The starting design was an 85-residue minibinder with three helices, set against the UPF0213 protein VC_A0739. All structures and binding effects described here were computed, and none was measured.

Target sequence: MENLAELPSPWFVYLVRCANNALYCGITTDVSRRFAQHQKGRGAKALRGKGPLELVWSLPVADGKSAALKLEYRIKALSKSQKEALVAGMARIDQLEIIFQ

Starting design: DKKEIKEFKEQPKMIYNYAKGKSINELKEKLEQEISDLEDILEEAKEKHKGKKLNKDMIFVILLRIARIIIVIYLLYKKIKKENQ

Helices 1 and 3 of the binder lay along the target helix bearing Lys65, Leu69 and Tyr73, with helix 3 also reaching the target's Trp11. Helix 2 presented acidic side chains to a basic patch around the target's Arg33 and Arg34. Each variant made two swaps in the working design, the best binder so far, and was compared with it.

## Variant 1: positions 40 and 60

Binder Asp40 went to Glu and Phe60 to Thr. The aspartate had bonded to target Tyr24, Arg34 and Ala44, while the phenylalanine rested against target Lys65 and Ser66. The variant came out far behind in the prediction and was dropped. It could not be placed reliably on the target, so no contacts explained the loss.

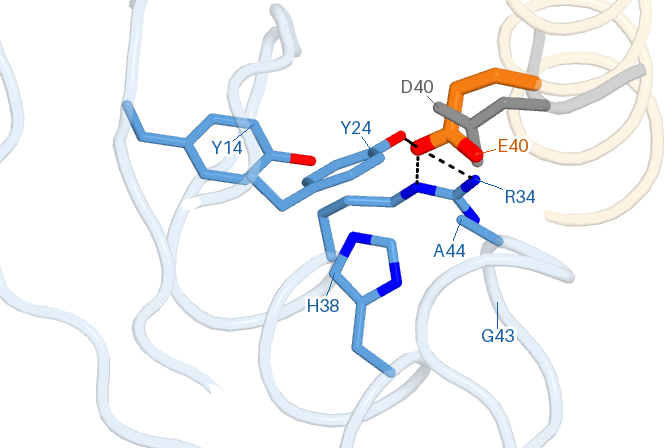
Asp40 to Glu, with the old side chain gray, the new one orange, and target residues including Tyr24, Arg34 and Ala44 blue. Each close-up shows one of several predicted models, with close polar atoms joined by dashes; only those that persist from model to model count as bonds in the text.

## Variant 2: positions 11 and 65

The swaps were Gln11 to Ile and Arg65 to His. The glutamine had hydrogen-bonded to target Ser66, and the arginine had formed a salt bridge with target Glu72. The pair was predicted to be neutral and was not kept. Isoleucine met target Ser66, Leu69 and Lys70, while histidine made little contact. New packing may have offset the lost polar bonds.

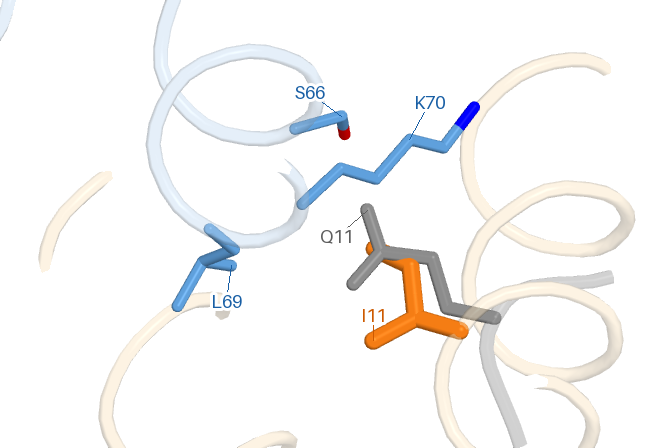
Gln11 to Ile, beside target Ser66, Leu69 and Lys70.

## Variant 3: positions 14 and 47

Binder Met14, which touched target Phe100, went to Asp, and Glu47, which met target Gln37 and Arg42, went to Asn. Expected to be a much weaker binder, this variant was discarded. Its placement was uncertain, though putting a charge beside an aromatic ring may have been costly.

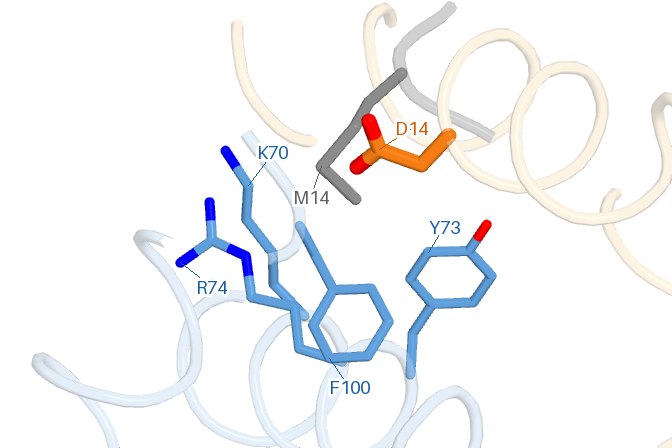
Met14 to Asp, near target Tyr73 and Phe100.

## Variant 4: positions 39 and 61

Glu39 to Asn changed a residue that grazed target Lys45, and Val61 to Leu changed one nestled against target Trp11 and Leu69. The swaps were predicted to be strongly deleterious and were dropped. No dependable complex emerged. Leucine may have crowded a snug site, but it was never tried alone.

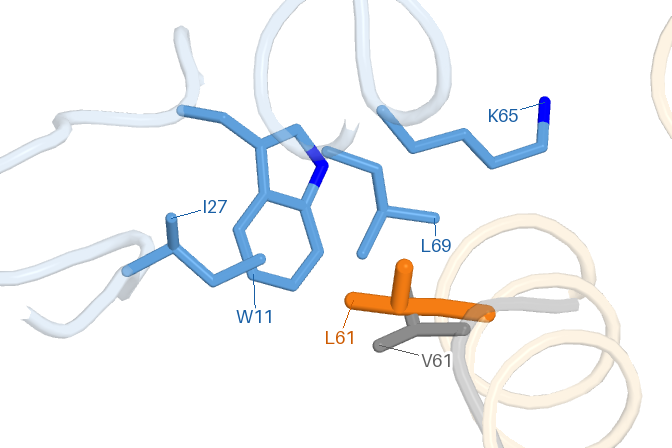
Val61 to Leu, near target Trp11 and Leu69.

## Variant 5: positions 15 and 44

Binder Ile15 went to Val and Glu44 to Asp. The isoleucine had touched target Tyr73, and the glutamate had bonded to target Thr28, Arg33 and Arg34. This variant came out ahead in the prediction and became the working design. Valine kept its contact, and aspartate held the bonds to Thr28 and Arg33 but lost the Arg34 salt bridge. Binder Met14, Ile41 and Arg68 gained packing contacts, suggesting that shorter side chains let the helices settle better.

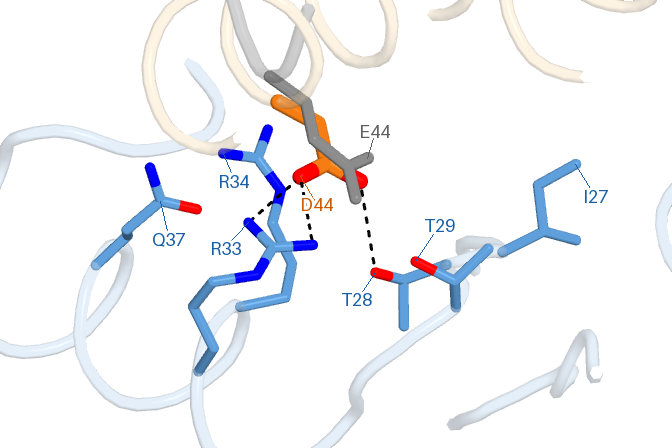
Glu44 to Asp, beside target Thr28, Arg33 and Arg34.

## Variant 6: positions 17 and 65

Binder Asn17, without a steady partner, went to Arg, and Arg65, which met target Leu69 and Glu72, went to Leu. The pair was predicted to destabilize the complex and was set aside. Leucine still touched Leu69 but could not form the salt bridge. Histidine had lost that bridge too with no net cost, so the bridge alone did not explain the result.

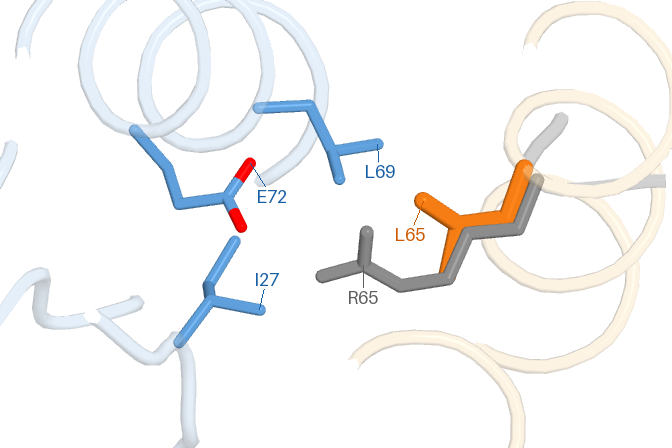
Arg65 to Leu, near target Leu69 and Glu72.

## Variant 7: positions 30 and 39

The swaps were Lys30 to Leu and Glu39 to Arg. The lysine had leaned on target Tyr73, and the glutamate had skimmed target Lys45. The result was expected to be a weaker binder and was not kept. Leucine hardly reached Tyr73, and arginine put a positive charge near Lys45. Either could have contributed.

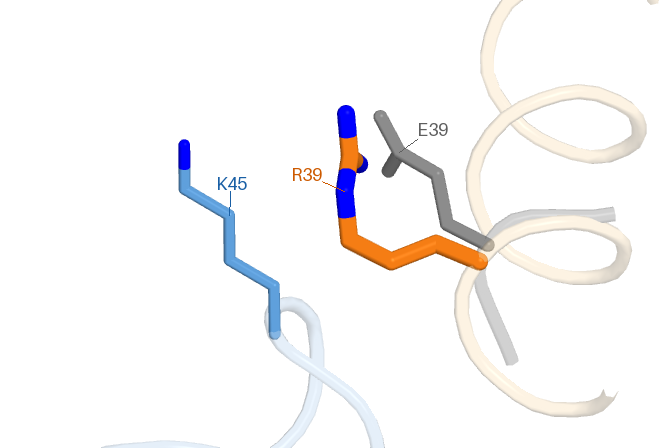
Glu39 to Arg, near target Lys45.

## Variant 8: positions 40 and 58

Binder Asp40, bonded to target Tyr24 and Arg34, went to Phe, and Met58, against target Trp11, went to Tyr. The variant fell behind in the prediction and was dropped. Tyrosine added a hydrogen bond to target Thr29, and phenylalanine lay against target Arg34, His38 and Ala44. These gains probably could not repay the loss of aspartate's polar bonds.

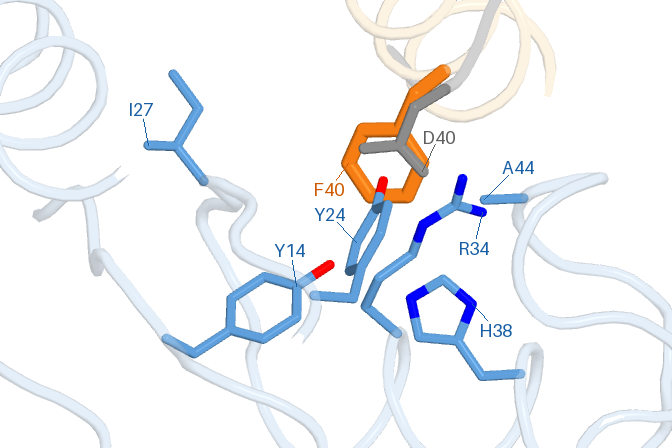
Asp40 to Phe, among target Tyr24, Arg34, His38 and Ala44.

## Variant 9: positions 47 and 49

Glu47 to Asp shortened a side chain touching target Gln37, while His49 to Phe altered one with no lasting target contact. Together they were predicted to stabilize the complex, and both joined the working design. Aspartate gained a salt bridge to target Arg33 and a hydrogen bond to Gln37, a plausible source of the benefit. Phenylalanine found no steady partner, though an effect within the binder remained possible.

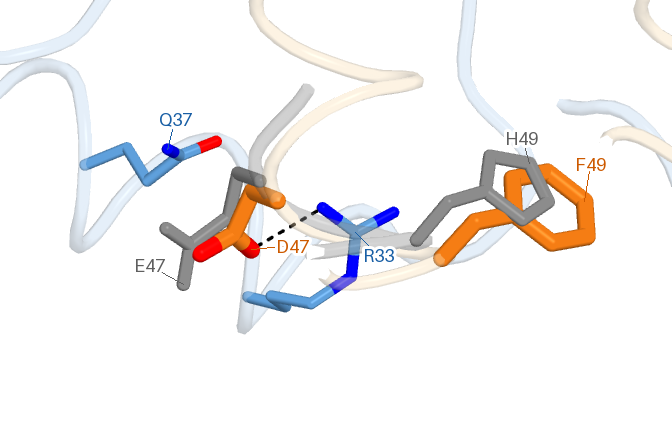
Glu47 to Asp and His49 to Phe, with target Arg33 and Gln37.

## Variant 10: positions 4 and 40

Binder Glu4 went to Tyr and Asp40 to Leu. These acids had paired with target Lys65 and Arg34, respectively. The prediction put this variant far behind, and it was discarded. Both new side chains touched the old partners, but the two salt bridges and the hydrogen bond to target Tyr24 were gone. Packing was apparently a poor substitute for complementary charge.

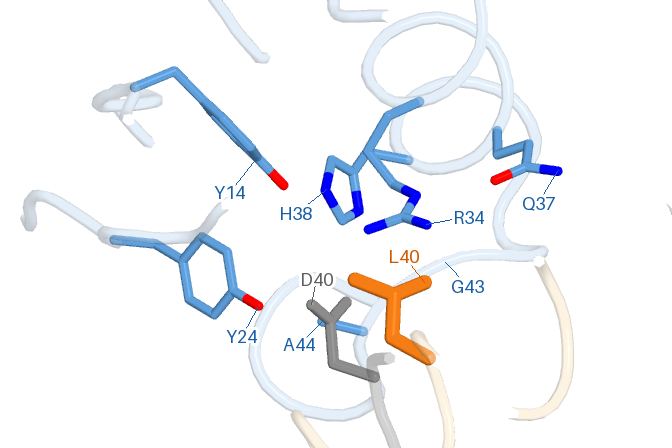
Asp40 to Leu, among target Tyr24, Arg34, His38 and Ala44.

## Variant 11: positions 44 and 47

Binder Asp44, bonded to target Thr28 and Arg33, went back to Glu, as did Asp47, bonded to target Arg33 and Gln37. The reversal was predicted to be deleterious, so the aspartates stayed. Binder Glu44 regained its bridge to target Arg34, but Glu47 lost both polar bonds. With charge unchanged, side-chain length was the likely difference.

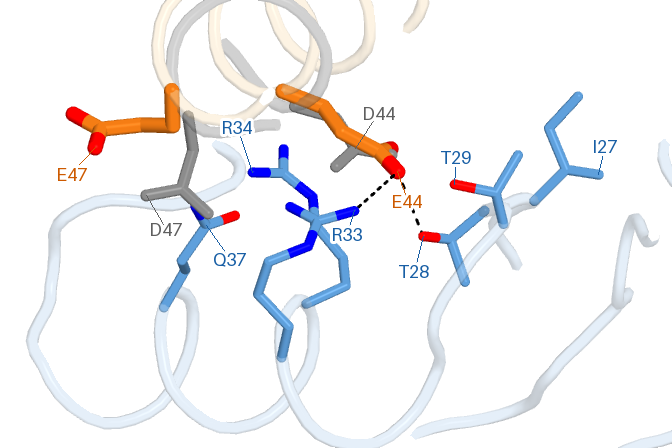
Asp44 to Glu and Asp47 to Glu, near target Thr28, Arg33, Arg34 and Gln37.

## Variant 12: positions 41 and 44

The swaps were Ile41 to Tyr and Asp44 to Tyr. The isoleucine had touched target Trp11, and the aspartate had bonded to target Thr28 and Arg33. The pair was predicted to destabilize the complex greatly and was dropped. Binder Tyr41 still met Trp11, and Tyr44 hydrogen-bonded to target Thr28 and Thr29, but positions 40 and 44 lost their salt bridges. The bulky rings may have disturbed the fit of helix 2.

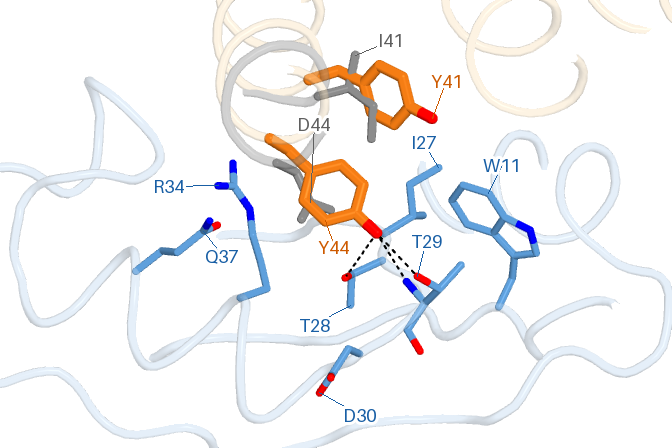
Asp44 to Tyr and Ile41 to Tyr, near target Trp11, Thr28, Thr29 and Arg34.

## Variant 13: positions 48 and 72

Binder Lys48, hydrogen-bonded to target Thr29, went to Arg, and binder Val72, without steady target contact, went to Thr. Predicted binding was about the same, and neither swap was kept. Arginine preserved the bond and added packing, perhaps offset by repulsion from target Arg33. Threonine gained no partner.

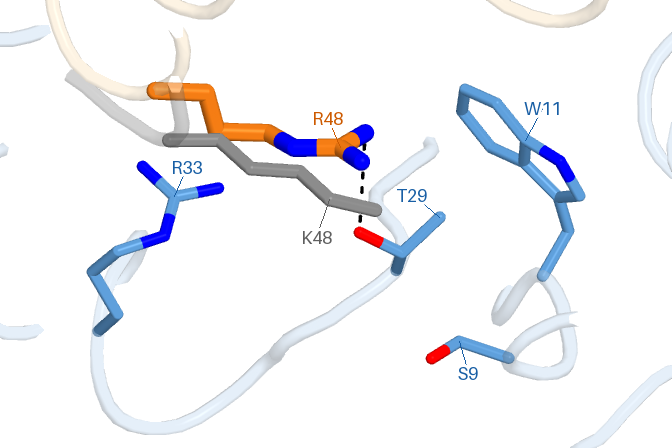
Lys48 to Arg, beside target Thr29 and Arg33.

## Variant 14: positions 43 and 60

Binder Glu43 went to Asp and Phe60 to Gly. The glutamate had only brushed target Arg34, Gln37 and Arg42, while the ring had covered target Lys65 and Leu69. The variant came out level in the prediction, leaving the working design unchanged. Aspartate formed a salt bridge with Arg34, and glycine made almost no contact. A gain and a loss may have cancelled.

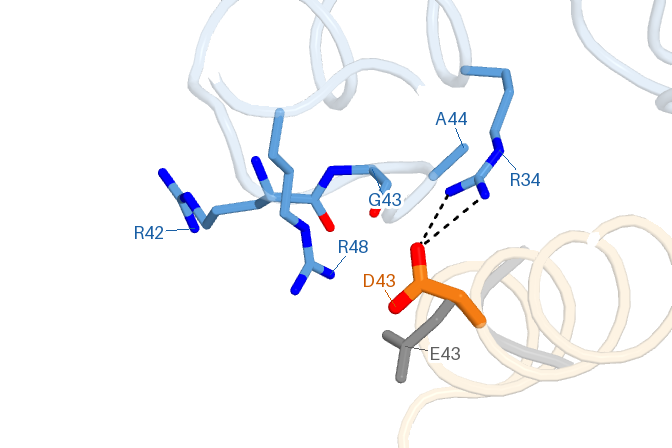
Glu43 to Asp, near target Arg34, Arg42 and Arg48.

## Variant 15: positions 4 and 19

Binder Glu4, paired with target Lys65, went to Asp, and Ala19, without a steady partner, went to Gln. The swaps were predicted to be beneficial and entered the working design. Aspartate retained the salt bridge, while glutamine reached target Tyr73 with a new hydrogen bond. That bond may explain the gain, although neither swap was tried separately.

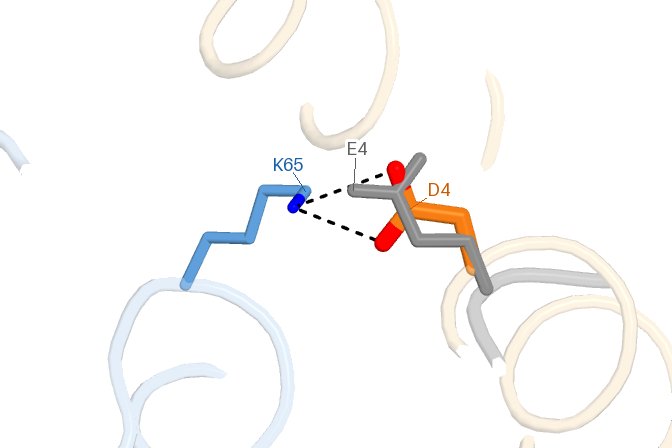
Glu4 to Asp, beside target Lys65.

## Variant 16: positions 7 and 56

The swaps were Glu7 to Asp and Lys56 to Glu. The glutamate had met target Ser66 and Lys70, whereas the binder's lysine had no regular contact. The pair was predicted to be neutral and was not adopted. Aspartate gave up the Lys70 salt bridge for a hydrogen bond to Ser66, possibly an even trade.

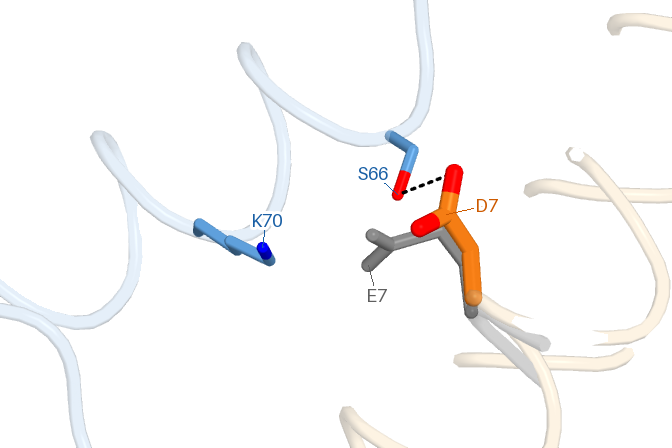
Glu7 to Asp, beside target Ser66 and Lys70.

## What the predictions favor

Variant 15 was the best overall and was expected to be a much stronger binder than the start. It carried Glu4 to Asp, Ile15 to Val, Ala19 to Gln, Glu44 to Asp, Glu47 to Asp and His49 to Phe.

Final design: DKKDIKEFKEQPKMVYNYQKGKSINELKEKLEQEISDLEDILEDAKDKFKGKKLNKDMIFVILLRIARIIIVIYLLYKKIKKENQ

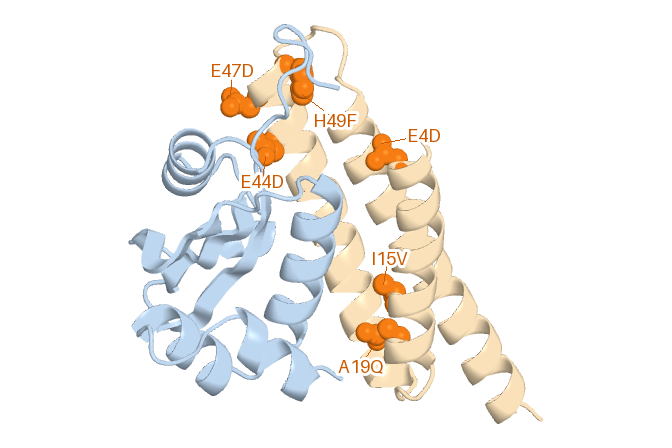
The final complex, with the target pale blue, the binder pale orange, and side chains that differ from the start as orange spheres.

The predictions favor short acids at binder positions 40, 44 and 47, facing target Arg33 and Arg34 and the polar groups around them. They also favor an acid at position 4 for target Lys65, and possibly a hydrogen-bonding side chain at 19 for target Tyr73. The best design kept hydrophobic side chains at 14, 15 and 18 around that tyrosine, and at 58, 61 and 64 over target Trp11 and Leu69, with arginines at 65 and 68 facing target Glu72.

The clearest change to avoid is replacing binder Asp40, since every variant that did so fell behind in the prediction. Large rings at 41 and 44, a charge at 14 and extra bulk at 61 also look unfavorable, though each was seen only alongside another swap.